Engineer: The target is an HPt domain-containing protein from Clostridia, possibly just one domain of it: MDLNTILELKGAGVDIEGALRRFSGNSVLYEKFLKKFLTDSTFSQITKAFEGENREDALMATHTLKGVTANLGMDRLFNISSFMVDHIRADRFDEAAGAYPELEKAYKEICRILAND

The starting binder is a nanobody, numbered sequentially rather than by an antibody scheme: EVQLVESGGGLVQPGGSLRLSCAASGRTSYLDAMAWYRQAPGKGRELVAGIAFDIFEFYADSVKGRFTISRDNAKNTLYLQMNSLRPEDTAVYYCVASTRPGNFGIGVPPEEYDYWGQGTLVTVSS

Here is the predicted structure of the unmutated complex.
């Protein structure tokens, strides 16, 4: 992963050092999973679940994104998805849905950076 | 409250293939991480392969390129495709699962997995 991509990820709030600790310093494996993040269907499942007002599907997909982003160090996505999970669990689905535009913006920024590496 | 049942073990010649299956039942929501462990006679349990969130895959160095882990969420079933089997692959293979968010894959100690199957025996011998 080149220096420009590292700097852009850090500027987007990615804690690369923390993520590498979780991967036991295996930067090759970390980069592999960053690339898999680009093709993963979790975000599209979130979109579909909120469009269909499906609480159970929204909780499942948002919980998955929260876990994935926690492990990859994508702190902004983690924080937004954690907020959404908490609100869905508290029976405040509309407040979780209100965070979707911010989640989408953060997701697209990360994907743009990863696609240019 | 999650039950894991392995199948697909058996006797196979060196160089052969087997596909292990692990059916998960019960409260299977939020199974964040699943893995295969194995235990050869007289040895400790060792991680073979793991998968978390259907995105993170991990393999022990001894099986890289020969084994493939996968999961079918619609069937709540974990698979291990084992190719180019060697006598040292002889072991009881255990399916394991965790419901703990944010903990996955590489370096997860066996005690972090909440659920364990009964195991299926794989014997690789001429």
């Amino acid at each position: 992963m080149d220096l420009n991509t590292i700097l852009e990820l850090k500027g987007a709030g990615v804690d690369i050092e923390g993520a590498l600790r979780r991967f036991s310093g295996n930067s090759v494996l970390y980069e592999k999973f960053l690339k898999k993040f680009l093709t993963d269907s979790t975000f599209s499942q979130i979109t579909k679940a909120f469009e269909g007002e499906n609480r159970e599907d929204a909780l499942m997909a948002t919980h998955t994104l929260k876990g994935v982003t926690a492990n990859l160090g994508m702190d902004r996505l983690f924080n937004i998805s954690s907020f959404m999970v908490d609100h869905i669990r508290a029976d405040r689905f509309d407040e979780a849905a209100g965070a979707y535009p911010e989640l989408e913006k953060a997701y697209k920024e990360i994907c743009r950076i990863l696609a240019n590496d | 409250e999650v039950q894991l049942v392995e199948s697909g073990g058996g006797l196979v010649q060196p160089g052969g293939s087997l596909r292990l299956s692990c059916a998960a039942s019960g409260r299977t929501s939020y199974l964040d991480a699943m893995a295969w462990y194995r235990q050869a006679p007289g040895k400790g349990r060792e991680l073979v392969a793991g998968i978390a969130f259907d995105i993170f895959e991990f393999y022990a160095d001894s099986v890289k390129g020969r084994f493939t882990i996968s999961r079918d969420n619609a069937k709540n079933t974990l698979y291990l495709q084992m190719n180019s089997l060697r006598p040292e692959d002889t072991a009881v293979y255990y399916c394991v699962a965790s419901t703990r968010p944010g903990n996955f894959g590489i370096g997860v100690p066996p005690e972090e997995y909440d659920y364990w199957g009964q195991g299926t025996l794989v014997t690789v011998s001429s």

How does it sit?

Analyst: Against the target's helices. In CDR1, Y30 rests on target L59, M60 and H63, and D32 hydrogen-bonds to H63. In CDR2, F53, I55 and F56 gather around target V68, while E57 forms a salt bridge with target K36. In CDR3, P101 meets target H63, F104 meets F23 and N71, and I106 meets L29. All structures and binding effects here are model predictions, so experiments might disagree.

Engineer: Take that as the template, our best design so far. What does the binder swap I55T do?

Analyst: Predicted binding is weaker. I55 lies against target K36, D40 and V68, and the mutant cannot be placed reliably. Threonine keeps the branching but is shorter and more polar, so it probably covers that patch less well.

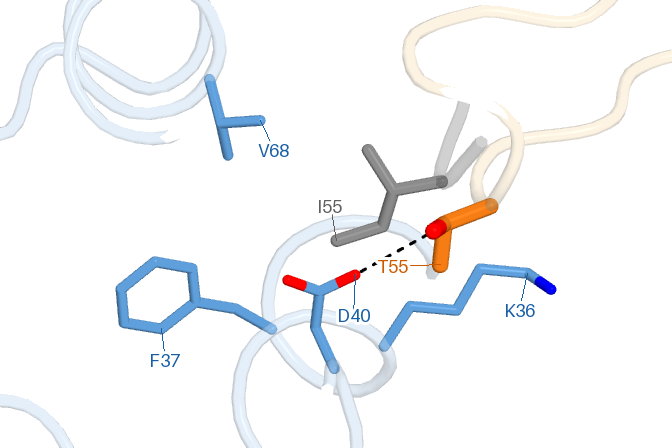
I55T near target K36, D40 and V68, with the old side chain gray, the new one orange and target residues blue. Only one of the repeated predictions is pictured each time, with dashes for its possible hydrogen bonds; the discussion ignores those that don't recur across predictions.

Engineer: And I55E?

Analyst: It is a poorer predicted binder, with no dependable pose. Glutamate would put a negative charge near target D40 and the nonpolar V68, plausibly a poor match for both. I55 stays.

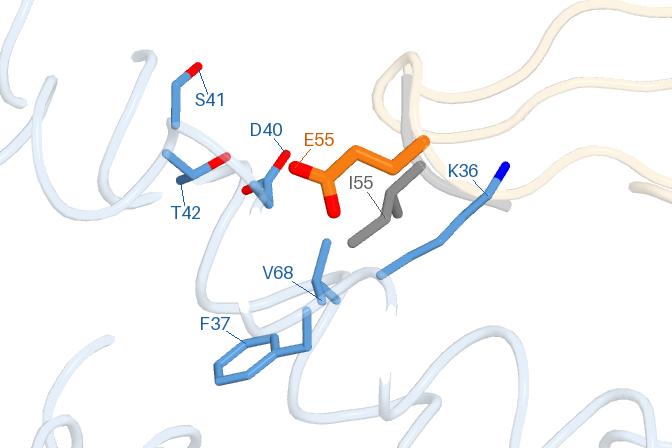
I55E laid onto the template's pose, near target K36, D40 and V68.

Engineer: What about F56L?

Analyst: Predicted binding weakens. The F56 ring sits among target F33, V68, N71 and L72, a largely hydrophobic patch. The mutant's placement is uncertain, but leucine is hydrophobic too, so the ring's size or flatness may matter.

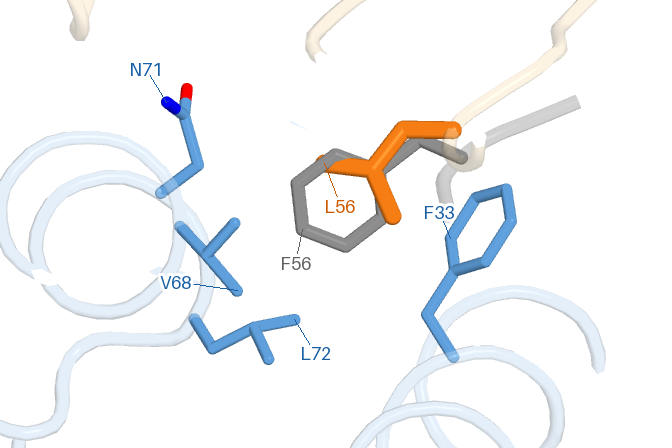
F56L with target F33, V68, N71 and L72.

Engineer: How does F56V compare with the template?

Analyst: It is a far poorer predicted binder, again without a reliable pose. Valine is shorter than leucine and would presumably leave more of the patch around target F33 uncovered.

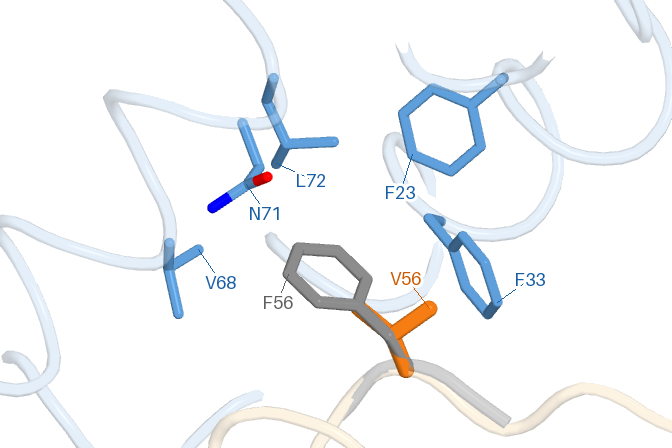
F56V laid onto the template's pose, near target F33, V68, N71 and L72.

Engineer: What happens with E57D?

Analyst: Predicted binding is stronger. Glutamate pairs with target K36 alone, whereas aspartate forms salt bridges with both K32 and K36. The shorter side chain seems to hold the same charge within reach of both lysines. This mutant becomes the template.

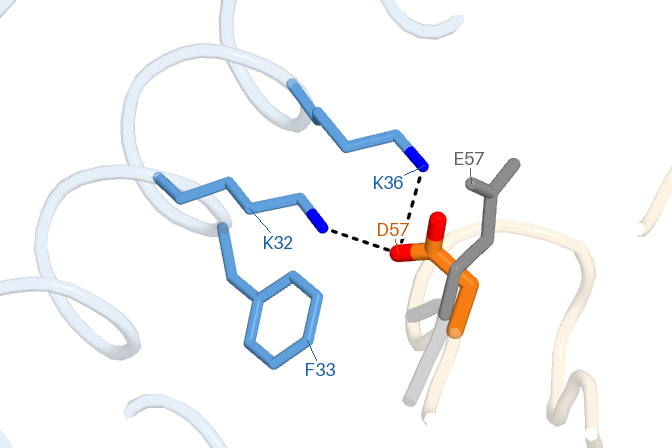
E57D with target K32, F33 and K36.

Engineer: And Y30F, in CDR1?

Analyst: That gives a better predicted binder. Either ring rests on target L59, M60 and H63, and elsewhere binder F104 loses its contact with target N71, so the contacts don't explain the gain. The template now carries Y30F/E57D.

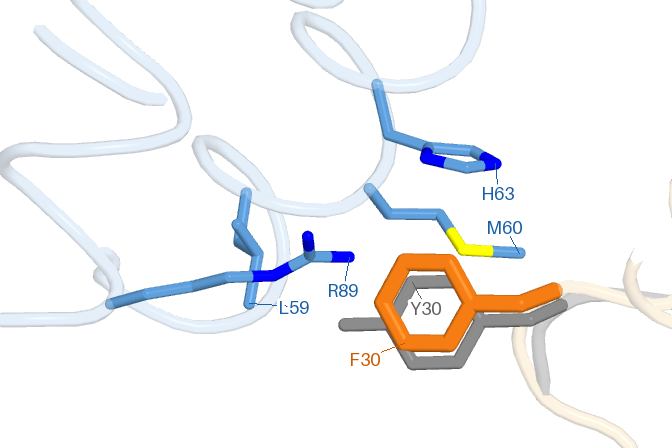
Y30F with target L59, M60, H63 and R89.

Engineer: What does D57I do?

Analyst: It weakens predicted binding. The salt bridges to target K32 and K36 disappear, and isoleucine only grazes target F33. Binder I55 also loses a backbone hydrogen bond to target K36 and its contact with F37. A nonpolar side chain apparently cannot replace the charge pairing.

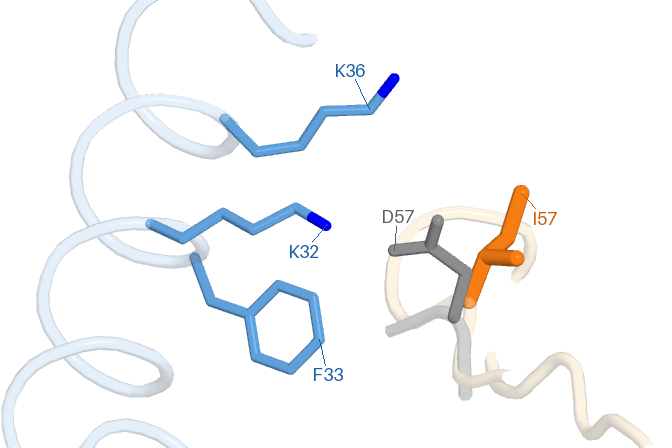
D57I beside target K32, F33 and K36.

Engineer: And D57G?

Analyst: Predicted binding is much weaker, and no trustworthy pose emerges. Glycine offers target K32 and K36 no charged partner, and its flexibility may also loosen CDR2, which could explain a larger loss than with isoleucine.

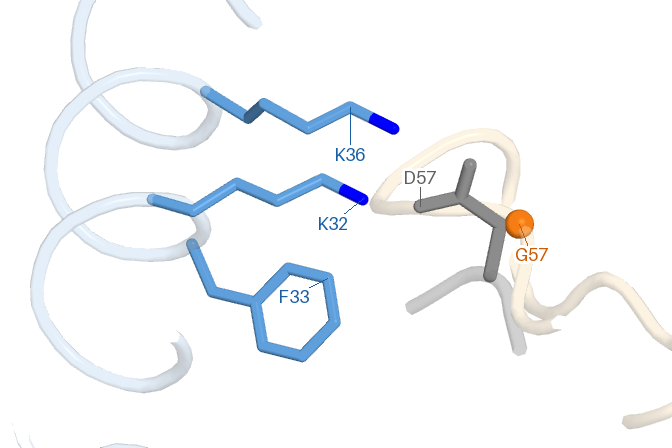
D57G laid onto the template's pose, near target K32, F33 and K36.

Engineer: How does F56M fare?

Analyst: The mutant is a poorer predicted binder. In this template, F56 touches target F23, F33, V68, N71 and L72. Methionine keeps only F33 and N71, and binder I55 comes off target F37. A flexible chain seems to fill this space less well than a ring.

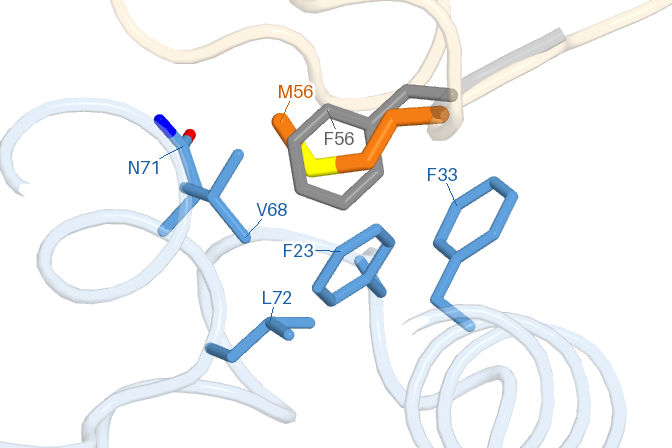
F56M with target F23, F33, V68, N71 and L72.

Engineer: What about F53G?

Analyst: Much weaker binding is predicted. F53 lies across target T64, G67 and V68, where the lack of a side chain on G67 probably lets a ring settle close to the helix. The mutant has no reliable pose, but removing the ring would presumably leave that surface bare.

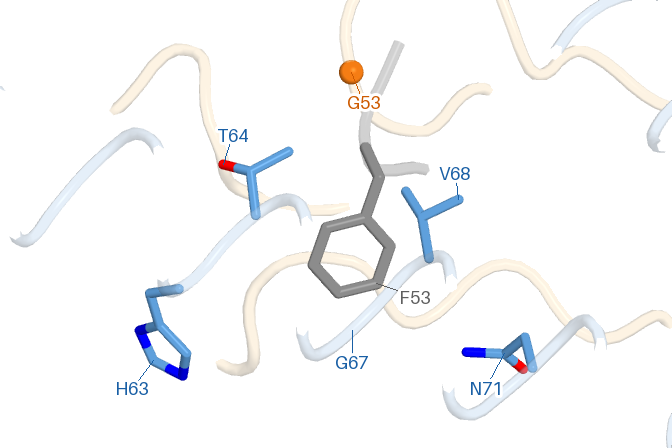
F53G near target T64, G67 and V68.

Engineer: And D57E, restoring the starting residue?

Analyst: Predicted binding is about the same. Glutamate keeps the salt bridge to target K36 and gives up K32. Binder I55 loses its backbone hydrogen bond to K36 and binder F56 leaves target F23, while binder F104 regains target N71. That may compensate, but aspartate's earlier advantage is not evident with F30 present, so the second bridge deserves limited credit. The template keeps D57.

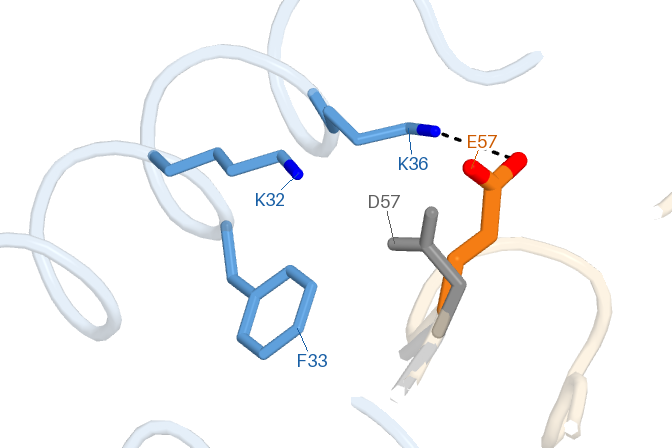
D57E with target K32, F33 and K36.

Engineer: What does F56Y do?

Analyst: It makes predicted binding much stronger. Tyrosine stays on target F33 and V68, trades F23, N71 and L72 for K36 and D40, and hydrogen-bonds to D40. Its hydroxyl seems to anchor the ring at the polar edge of the hydrophobic patch.

The pose shifts as well. Binder I55 gains target D40 but leaves F37 and V68, and binder D32 stops packing against target H63. New hydrogen bonds join the binder's D57 backbone to target K32, and binder N103 to the backbone of target R22. The gain may reflect this whole rearrangement. The template becomes Y30F/F56Y/E57D.

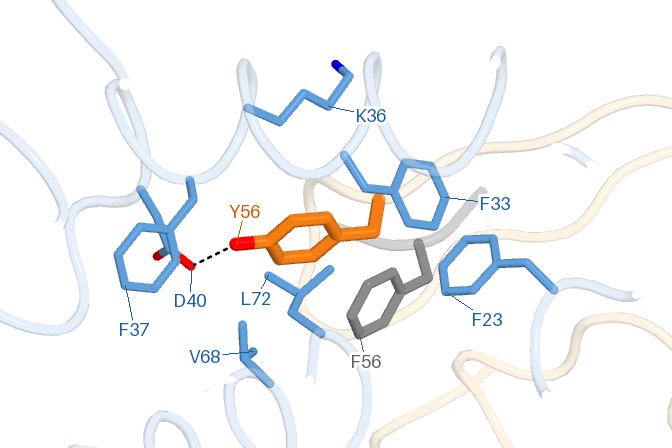
F56Y near target F33, K36, D40 and V68.

Engineer: And P101A, in CDR3?

Analyst: Predicted binding is essentially unchanged. Proline now only brushes target N71. Alanine makes a backbone hydrogen bond to it, while binder N103 loses contact with target F23. These changes may cancel, and the proline ring seems to contribute little. P101 stays.

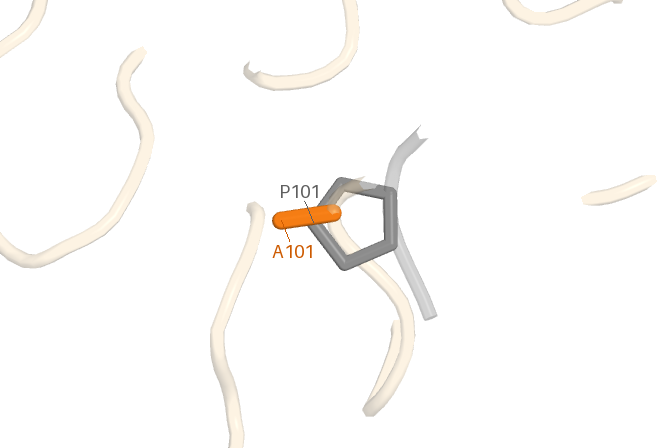
P101A, with no target residue close enough to be drawn.

Engineer: How about F104V?

Analyst: This mutant is a far poorer predicted binder. F104 now nestles among target F23, F33, V68, N71 and L72, the residues binder F56 used to touch. With valine there is no dependable pose, probably because so small a side chain cannot span that patch.

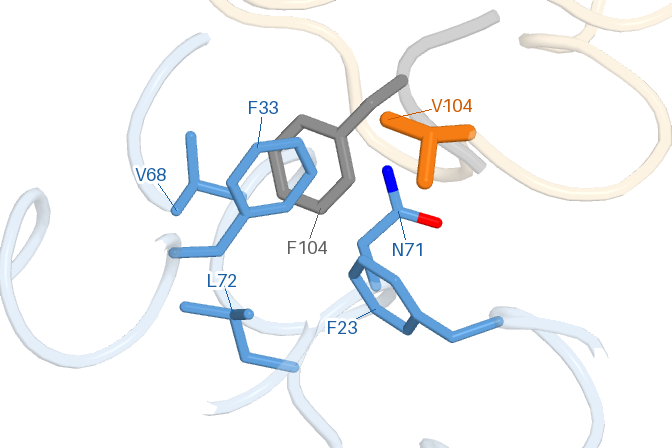
F104V with target F23, F33, V68, N71 and L72.

Engineer: What happens with N103L?

Analyst: Predicted binding is far weaker. N103 lies against target R22 and F23, hydrogen-bonds to the R22 backbone, and uses its own backbone to bond to target N71. Leucine merely skims N71. Binder F104 also loses target V68, and binder I106 loses target F23. Leucine is similar in size but lacks the polar amide, which may help seat the whole loop.

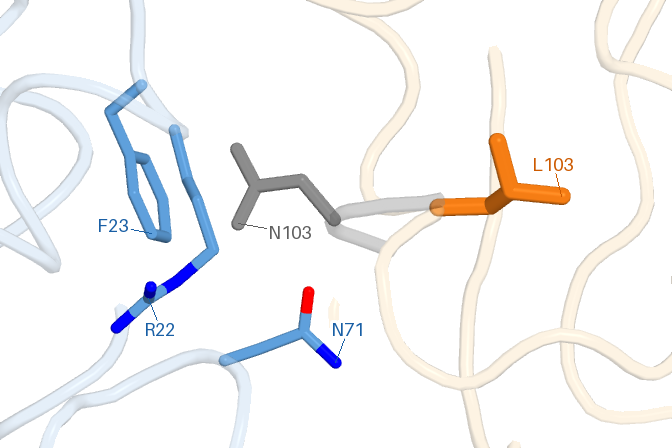
N103L with target R22, F23 and N71.

Engineer: And F104L?

Analyst: It is a much poorer predicted binder. Leucine retains target F33 and N71 but misses F23, V68 and L72, and binder N103 also leaves F23. New backbone hydrogen bonds from binder G102 and L104 to target N71 apparently don't compensate. As with valine, the broad ring seems to be what is missing.

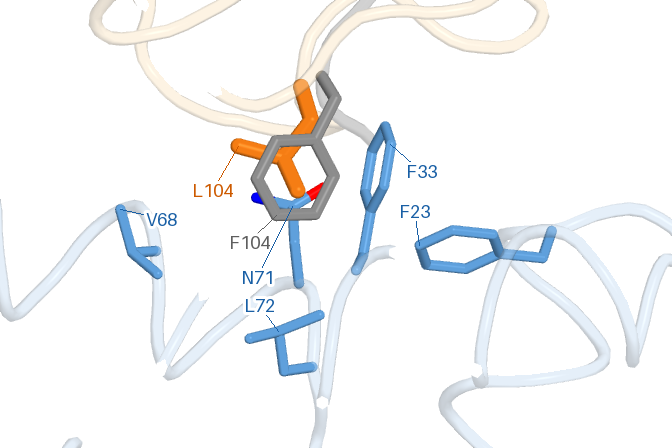
F104L beside target F23, F33, V68, N71 and L72.

Engineer: What about Y56N?

Analyst: Predicted binding weakens sharply, and the mutant cannot be placed with confidence. Asparagine can form hydrogen bonds, but it is probably too short to reach target D40 while also covering F33 and V68, as tyrosine does.

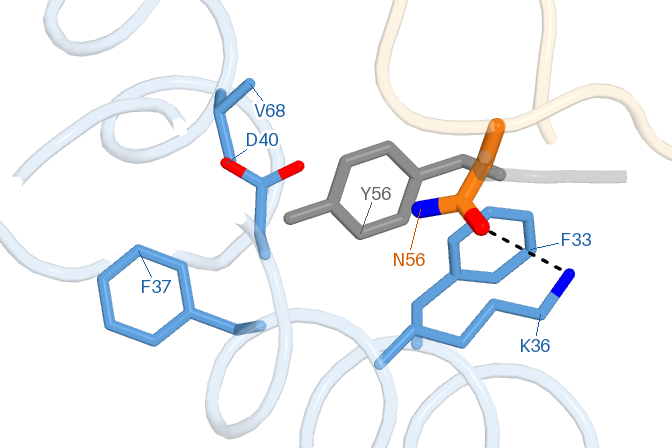
Y56N near target F33, K36, D40 and V68.

Engineer: And Y56L?

Analyst: That is a far poorer predicted binder. Leucine touches target F33 and N71, giving up K36, V68 and the hydrogen bond to D40. The pose shifts: binder I55 regains target V68, and the F104 backbone bonds to target N71. However, binder F58 leaves target L29, and the hydrogen bonds from the D57 backbone to target K32 and from N103 to target R22 are lost. Both arrived with tyrosine, suggesting that it supports the wider arrangement.

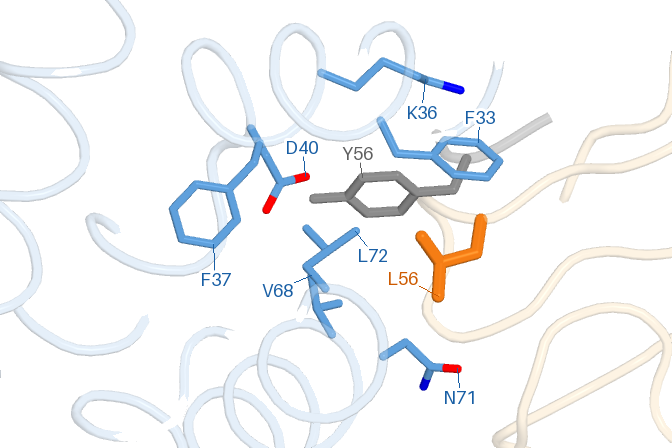
Y56L near target F33, K36, D40, V68 and N71.

Engineer: Which design is best overall?

Analyst: Y30F/F56Y/E57D, a far better predicted binder than the start, with a confidently modelled interface. Its sequence is: EVQLVESGGGLVQPGGSLRLSCAASGRTSFLDAMAWYRQAPGKGRELVAGIAFDIYDFYADSVKGRFTISRDNAKNTLYLQMNSLRPEDTAVYYCVASTRPGNFGIGVPPEEYDYWGQGTLVTVSS

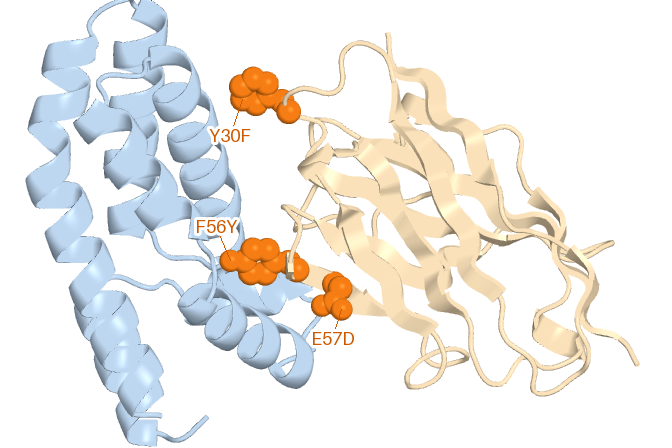
The final complex, with the target pale blue, the binder pale orange and the Y30F/F56Y/E57D side chains as orange spheres.

Engineer: So what does this target want from a binder?

Analyst: The predictions favor aromatic rings over its nonpolar surface: binder F104 on target F23, F33, V68 and L72, binder F53 over target T64 and G67, and phenylalanine rather than tyrosine at binder position 30, beside target M60 and H63. At binder position 56 they favor tyrosine, which combines ring packing with a hydrogen bond to target D40.

Around those rings, they favor isoleucine at binder position 55, asparagine at 103 to meet the target's R22 backbone, and an acid at 57 facing the target's lysines, with aspartate matching or beating glutamate. Position 101 accepts proline or alanine. The swaps to avoid are nonaromatic residues at 56 or 104, even hydrophobic ones, glycine at 53, threonine or glutamate at 55, leucine at 103, and loss of the charge at 57.